Side-chain replacements in a minibinder against a Planobispora esterase-domain protein

The target is an SGNH hydrolase-type esterase domain-containing protein from Planobispora.

Target sequence: MIIGDSFTVGSGPVARWQSYAAQTARALDWQLITAGAAGTGFATPGRAGRTFEDSFRHELAWRPAPDLLIVSGGHNDRRPPAGQVHRAAVRLLDLVRRRWPDTTIVVIGPLWMGAVPRWAYQVRDSVALAAEQEGAAFLDPLGRHWSRTMILPDGVHPTLEGHARISRWLVTALDEKGLRSAF

Starting binder sequence: MKIDFPVLNDNGKIVTITVDFDLNPDDVKMVFISIFIDDDGIRKYEVTVFDKDDNPKTKIFTRDKVEIIE

In silico complex, binder last:
């Protein structure tokens, strides 16, 4: 299962089944459920009025426990103080561990296709600390190079090529954590 | 092939949506389910089935209705 934002659900010309999440699941022979909404963050309700905790409670928590939950985000958490982002991430991860004690939890920090603002590094650090505190693996895509062909004209969201590059990175990062064949 | 997918209705009750694809189950590689909220604030469920050649078939539904997109 994956909880995420517009990067998870795709945007523009990229269909949801073409997203990096869908590509990763095909590469690893996973069955996949994603729950995402545009503008959603750890402490930021998206346009739909949802944080990641709301996505978990409403769409996922009542389902059978998955082998793996990935929480991917932080890109939208500019306005909340970093301490609030940290507490929201800890609260979410504690809720997941209580509900699904045998589920492996992975957190992917903020994805940034363009120049990385200073506040995104602060969000990354807050989320990484929350993952460490709650015994979740942390994967850090921040500061990676993205070519112009990987970025949509909005300067924010990935093209299909961008999603493919994110997926290749994610497969490698999961493998380095010993999680590629664990499921 | 039939896929049973539980969803919450507006009353917080679990209801099962059955989605039927005109595919032999032996030819199905992967099922992908995307739960999202569209630009109008409507919760949607996109079910995509991939065959062994990675060809997708997709159906989209709301909690109470199935919208078929070919």
């Amino acid at each position: 299962m994956i909880i995420g934002d517009s990067f998870t659900v795709g945007s523009g010309p990229v269909a949801r089944w073409q997203s990096y999440a869908a590509q990763t699941a095909r590469a690893l022979d996973w069955q996949l459920i994603t729950a995402g909404a545009a503008g959603t963050g750890f402490a930021t309700p998206g346009r739909a009025g949802r944080t990641f905790e709301d996505s978990f409670r409403h769409e996922l928590a009542w389902r059978p426990a998955p082998d793996l939950l990935i929480v991917s985000g932080g890109h939208n958490d500019r306005r909340p103080p970093a301490g609030q982002v940290h507490r929201a991430a800890v609260r979410l991860l504690d809720l997941v561990r209580r509900r699904w004690p045998d589920t492996t939890i992975v957190v992917i920090g903020p994805l940034w296709m363009g120049a990385v603002p200073r506040w995104a590094y602060q969000v990354r650090d807050s989320v990484a600390l929350a993952a460490e505190q709650e015994g979740a693996a942390f994967l850090d895509p921040l500061g990676r190079h993205w070519s112009r062909t990987m970025i949509l004209p909005d300067g924010v969201h990935p093209t299909l090529e961008g999603h493919a590059r994110i997926s290749r990175w994610l497969v490698t990062a999961l493998d380095e954590k010993g999680l590629r064949s664990a499921f | 092939m039939k896929i049973d997918f539980p969803v919450l209705n507006d009353n917080g009750k679990i209801v099962t949506i059955t989605v039927d694809f005109d595919l032999n189950p032996d030819d199905v590689k992967m099922v992908f389910i995307s739960i999202f909220i569209d630009d109008d604030g409507i919760r949607k469920y996109e079910v995509t089935v991939f065959d062994k050649d990675d060809n997708p078939k997709t159906k989209i539904f709301t909690r109470d209705k199935v919208e078929i997109i070919e």

All structures and outcomes here are computed, and none has been confirmed by experiment.

1. Replacing F to I at position 5, L to M at 8, F to A at 32 and K to L at 57 leaves predicted binding about level with the baseline, the best binder so far. Binder A32 retains target L32 but gives up the ring's contacts with target R16, W17, A22 and T34, and I5 loses target R63. New contacts elsewhere may compensate. The starting design remains the baseline.

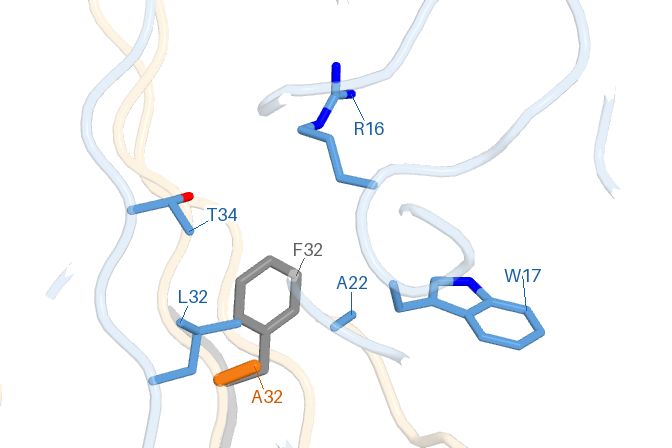
F to A at position 32 beside target R16, W17, A22 and L32, with the old side chain gray, the new one orange and target residues blue. Dashes in these pictures mark polar contacts in a single prediction; only those that persist from model to model count as bonds in the text.

2. With M to S at position 30, I to L at 35, F to M at 36 and Y to K at 45, the prediction hardly moves. Binder S30 largely withdraws from target A25 and R26, but L35 preserves the backbone hydrogen bonds to target T34 and G36, and M36 still covers target V9 and R16. Other nonpolar side chains seem tolerable at 35 and 36. Nothing is kept.

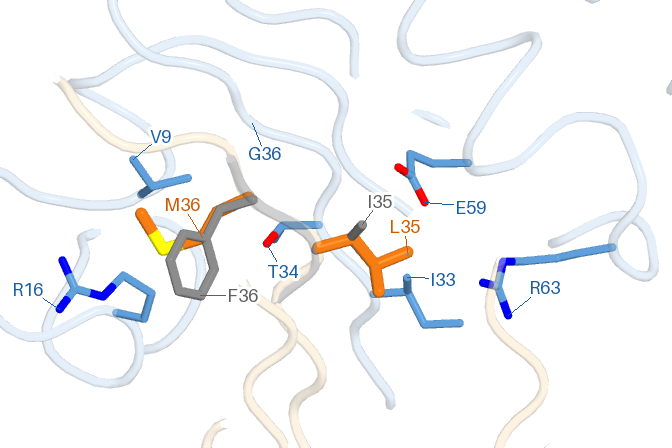
I to L at position 35 and F to M at 36, near target V9, R16, T34 and E59.

3. The variant with L to R at position 8, K to R at 29 and I to L at 33 ties with the baseline in the prediction. Binder R8 hydrogen-bonds to the backbone of target H58, R29 forms a salt bridge with target D29, and L33 meets target I33. Losses at target R63, I33 and E59 by other binder residues may offset these gains, and the baseline stands.

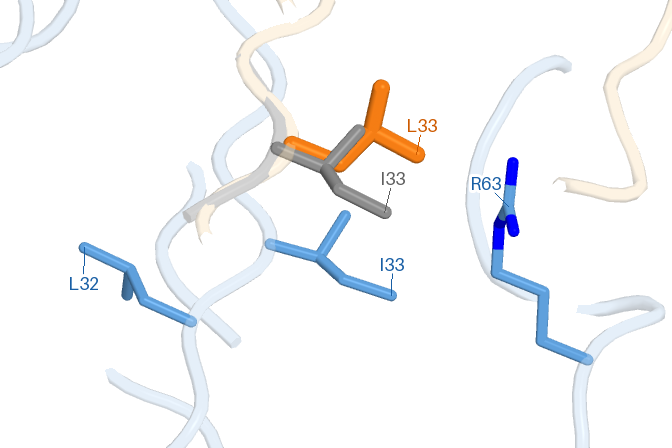
I to L at position 33, with target L32, I33 and R63.

4. Combining V to I at position 7, K to R at 29 and S to F at 34 gives a better predicted binder. Binder F34 trades serine's hydrogen bond to target T34 for packing against target R16, W17, A22, L32 and T34, while neighboring F32 shifts toward target A25 and R26. Binder R29 pairs with target D29, and I7 only grazes the target. Filling a largely nonpolar patch with a ring is a plausible cause, though it is not isolated. This variant becomes the baseline.

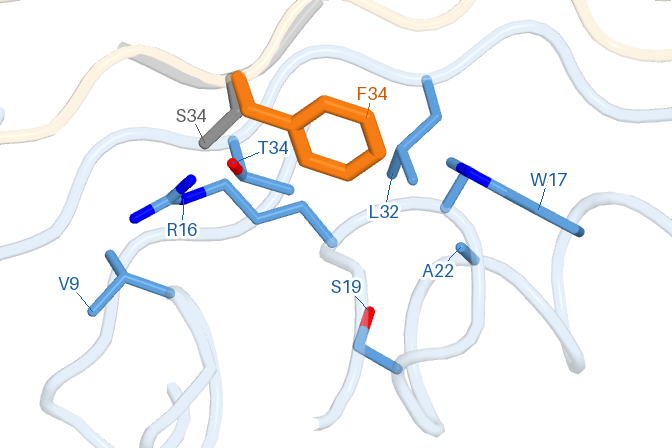
S to F at position 34 among target R16, W17, A22, L32 and T34.

5. P to D at position 6, I to W at 7, R to W at 29 and F to Y at 34 together come out far behind in the prediction. Binder W29 cannot make the salt bridge to target D29. Binder Y34 hydrogen-bonds to target S19 and the backbone of R16 and A22, but no longer packs against target W17 or A22. These bonds may not repay the cost of removing water from a hydroxyl. The baseline is unchanged.

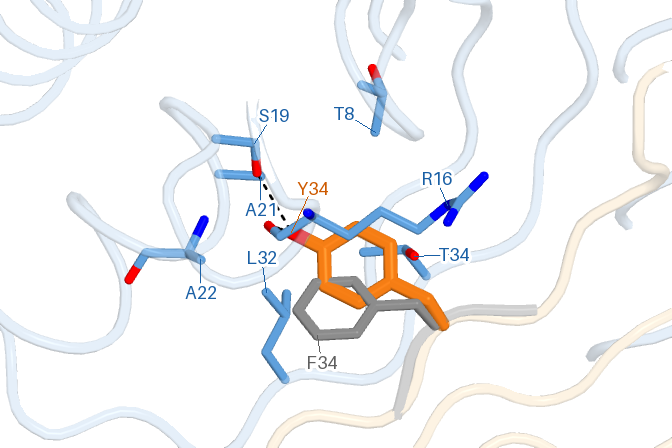
F to Y at position 34, with target R16, S19, A22 and T34.

6. A variant carrying I to V at position 7, F to D at 32 and F to D at 34 is predicted to bind worse. Binder D32 touches only target L32, and D34 keeps just target R16 and a hydrogen bond to T34. Small carboxylates are probably poor substitutes for rings on this nonpolar surface, even with an arginine nearby. The variant is dropped.

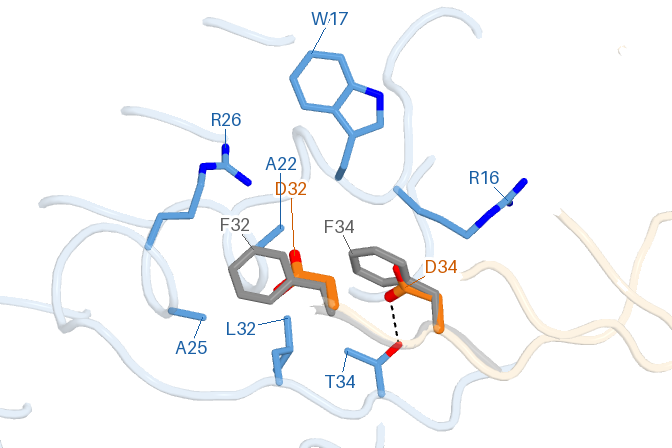
F to D at positions 32 and 34, facing target R16, W17, A22 and L32.

7. Replacing F to M at position 5, F to Y at 34, E to R at 46 and F to L at 50 yields a much poorer predicted binder. Binder R46 puts a positive charge beside target R16, where glutamate formed a salt bridge. Binder Y34 again loses packing on target W17 and A22, and L50 also leaves W17. Repulsion and lost packing could both contribute. None is retained.

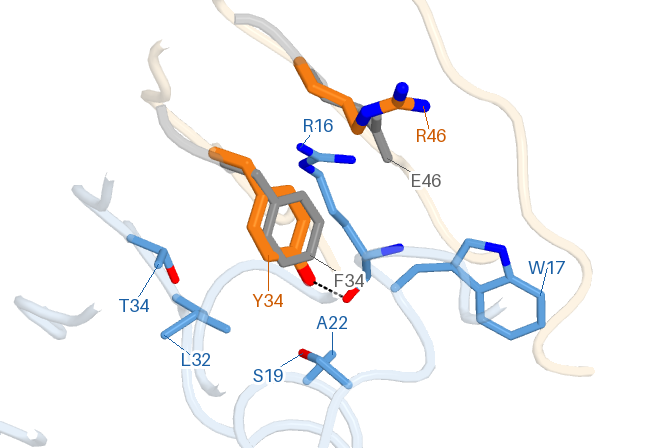
F to Y at position 34 and E to R at 46, near target R16, W17 and A22.

8. With I to V at position 14, F to W at 34 and F to L at 50, the variant comes out behind in the prediction. Binder V14 and L50 keep their predecessors' partners, while W34 gains a hydrogen bond to target T34 and loses target L32. The larger ring may fit less well, but the contacts offer no clear explanation. The baseline holds.

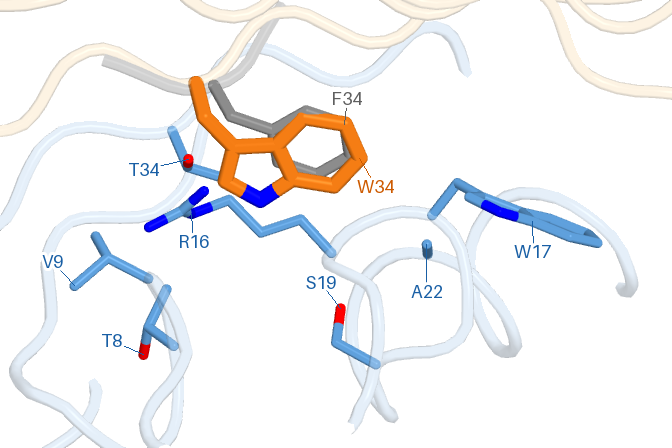
F to W at position 34, with target R16, W17, A22 and T34.

9. The variant with M to I at position 30, F to A at 32, I to L at 33 and F to Y at 36 is predicted to bind better. Binder Y36 keeps the packing on target V9 and R16 and adds a hydrogen bond to R16. Binder L33 reaches target I33, and R29 gains hydrogen bonds to target R26 and Q31. Binder I30 and A32 touch less of the target than their predecessors, so a ring at 32 appears dispensable beside F34. No single replacement can be credited, and all four enter the baseline.

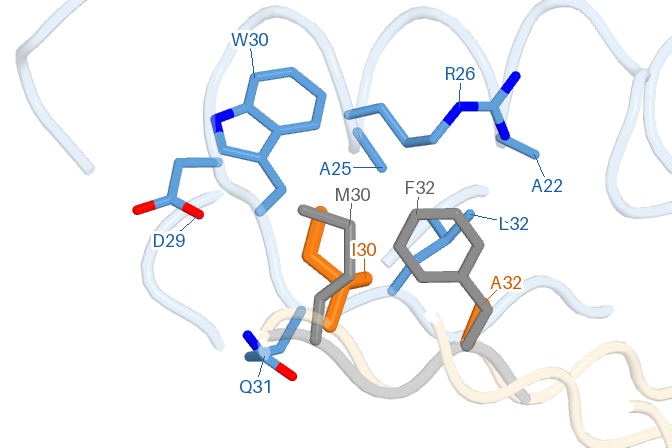
M to I at position 30 and F to A at 32, beside target A22, A25, R26 and L32.

10. R to K at position 29, I to M at 30, A to I at 32 and L to I at 33 make a poorer predicted binder. Binder K29 lacks arginine's salt bridge to target D29 and its hydrogen bonds to target R26 and Q31. Binder M30 and I32 touch more of the target, but F34 loses target W17 and L32, perhaps crowded by I32. The set is discarded.

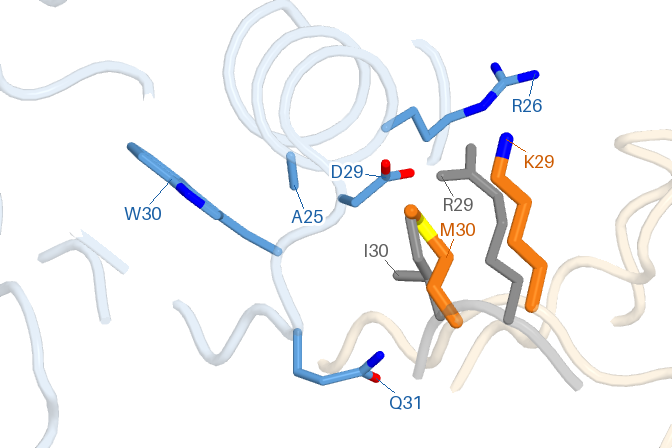
I to M at position 30 and R to K at 29, near target A25, R26, D29 and Q31.

11. Replacing L to I at position 8, R to Y at 29, L to A at 33 and T to I at 48 puts the variant behind in the prediction. Binder Y29 hydrogen-bonds to target D29 without pairing charges, and A33 keeps its backbone bonds but falls short of target I33. Binder I48 adds target R16, while F34 loses target W17. The losses apparently outweigh the added packing, and the baseline stays.

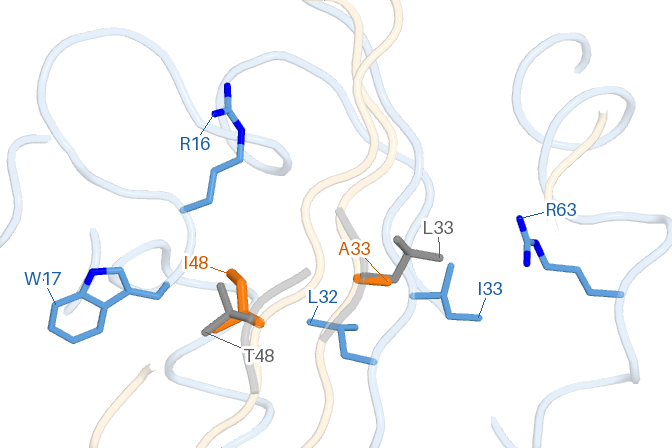
L to A at position 33 and T to I at 48, with target R16, W17, L32 and I33.

12. F to I at position 5, L to M at 8 and V to I at 31 are neutral in the prediction. Binder position 5 has no lasting contact either way, and M8 still rests on target W62. Binder position 31 hydrogen-bonds to target Q31 and L32 through its backbone, which isoleucine supplies as readily as valine. None is carried forward.

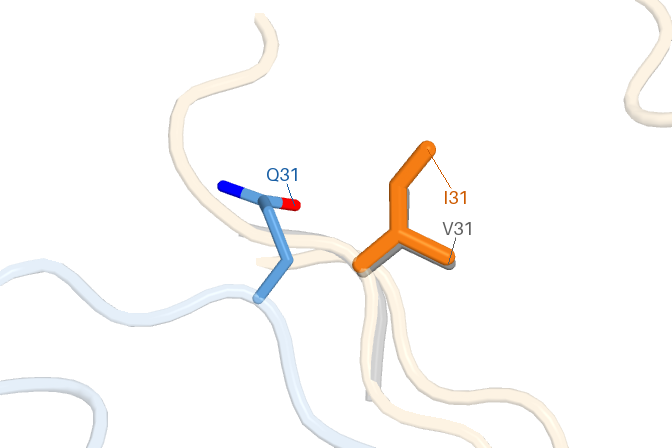
V to I at position 31 next to target Q31.

13. A variant with R to Q at position 29, I to R at 35, Y to F at 36 and R to Y at 43 is predicted to bind much worse. Binder R35 takes over the salt bridge to target E59 from position 43, but lies near the positive target R50 and loses packing on target A35. Binder Q29 forfeits the salt bridge to target D29, and F36 the hydrogen bond to target R16. Several losses probably add up, and the baseline is retained.

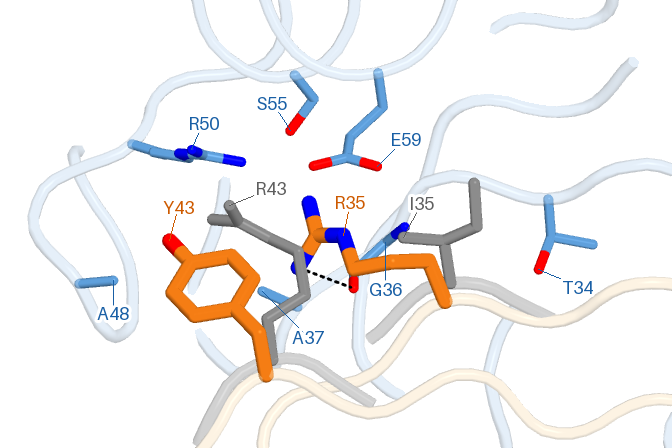
I to R at position 35 and R to Y at 43, near target G36, A48, R50 and E59.

14. With F to I at position 34, Y to F at 36, T to S at 48 and F to S at 50, predicted binding is worse. Binder I34 reaches only target V9 and R16, abandoning most of the patch that phenylalanine covered. Binder F36 cannot hydrogen-bond to target R16, and S50 loses target R26. Thinner packing is a likely cause. The variant is set aside.

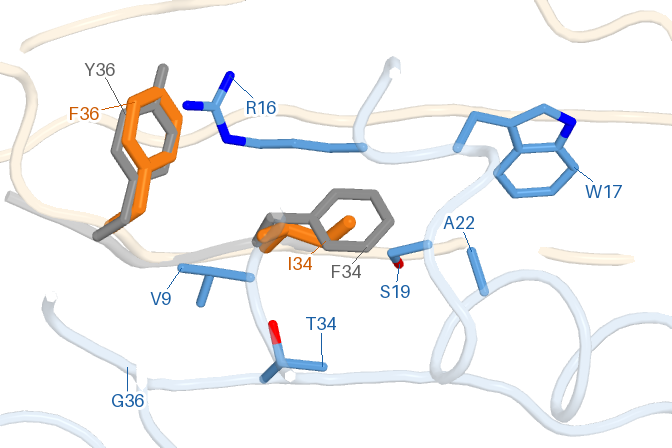
F to I at position 34 and Y to F at 36, with target V9, R16, W17 and A22.

15. Replacing A to F at position 32, I to R at 35, R to A at 43 and F to D at 50 leaves the variant far behind in the prediction. Binder R35 again pairs with target E59 close to target R50, while A43 loses contact. Binder D50 gains a salt bridge to target R26 but leaves target W17, and F34 loses target L32 as F32 returns. The new charge pairs seem not to make up for the nonpolar contacts they displace. The baseline does not change.

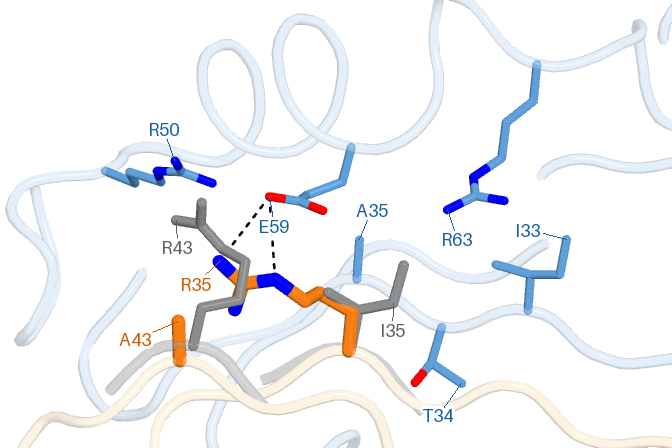
I to R at position 35 and R to A at 43, beside target A35, R50 and E59.

16. I to M at position 14, R to Y at 29, L to M at 33 and P to L at 56 give a poorer predicted binder. Binder M14, M33 and L56 keep their respective packing partners, target W62, I33 and W17. Binder Y29 again loses the salt bridge to target D29 and the bond to the backbone of target R26, the most visible candidate for the decline. Nothing is adopted.

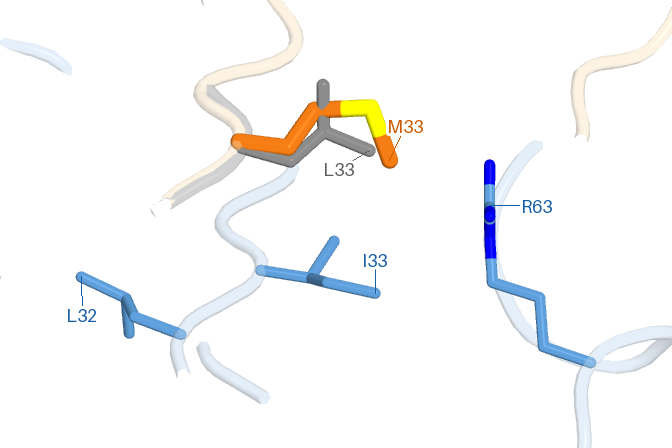
L to M at position 33, with target L32, I33 and R63.

17. The variant with L to M at position 8, T to S at 58 and V to K at 66 is predicted to bind about as well as the baseline. Binder M8 stays on target W62, and positions 58 and 66 have little or no target contact. Binder Y36 loses its hydrogen bond to target R16 while Y45 gains one to target E59, so the former may not be essential. The baseline remains.

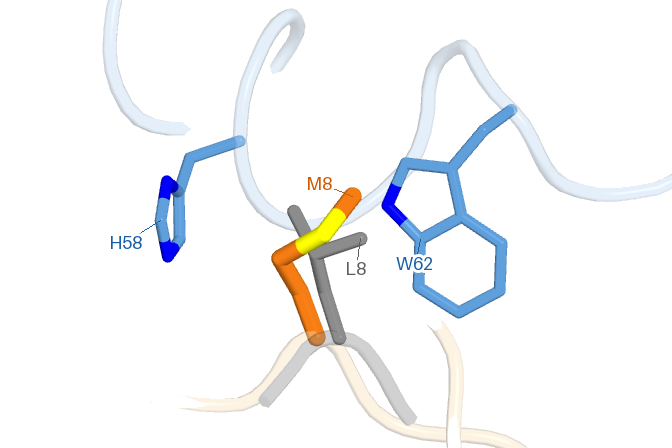
L to M at position 8 near target H58 and W62.

18. Combining P to T at position 6, L to V at 8, R to D at 29 and Y to R at 36 produces a far poorer predicted binder. Binder D29 now faces the negative target D29, and R36 the positive target R16. Repulsion at both sites probably outweighs the hydrogen bond that binder T6 adds to target R63. These replacements are not kept.

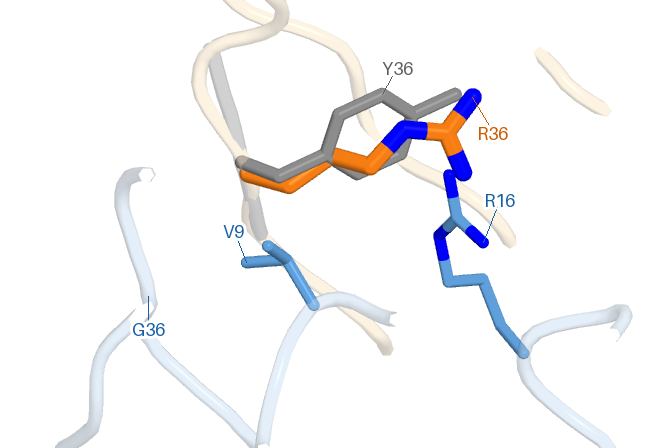
Y to R at position 36, with target V9, R16 and G36.

The best design overall is variant 9, which includes the replacements from variant 4. It is predicted to bind far better than the starting design, and its interface is modelled with confidence.

Final binder sequence: MKIDFPILNDNGKIVTITVDFDLNPDDVRIVALFIYIDDDGIRKYEVTVFDKDDNPKTKIFTRDKVEIIE

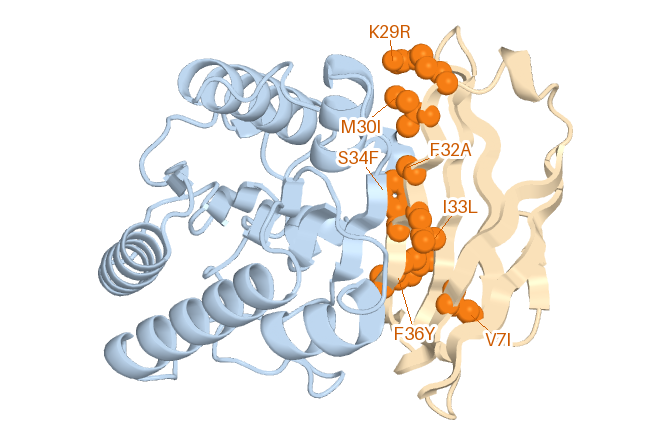
The final complex, with the target pale blue, the binder pale orange and side chains that differ from the start as orange spheres.

The predictions favor a binder whose third strand pairs with the target's edge, with positions 31, 33 and 35 hydrogen-bonding to the backbone from target L32 to G36. Because replacements always come in groups, the side-chain preferences are inferences. Binder position 34 favors phenylalanine against target R16, W17, A22, L32 and T34, and alanine suffices beside it at 32. Leucine at 33 and isoleucine at 35 supply nonpolar packing, and tyrosine at 36 suits target V9 and R16. Phenylalanine at 50 covers target W17 and R26, while binder P6, L8 and I14 rest on target W62, with some latitude at position 8.

The favored charges complement the target: arginine at binder position 29 for target D29, arginine at 43 for target E59, and glutamate at 46 for target R16. The predictions argue against giving up arginine at 29, placing arginine at 35, 36 or 46, and exchanging the phenylalanine at 34 or 50 for a smaller or more polar residue. Tryptophan at 34 also accompanies poorer predicted binding, and extra hydrogen bonds at that position do not appear to make up for lost packing.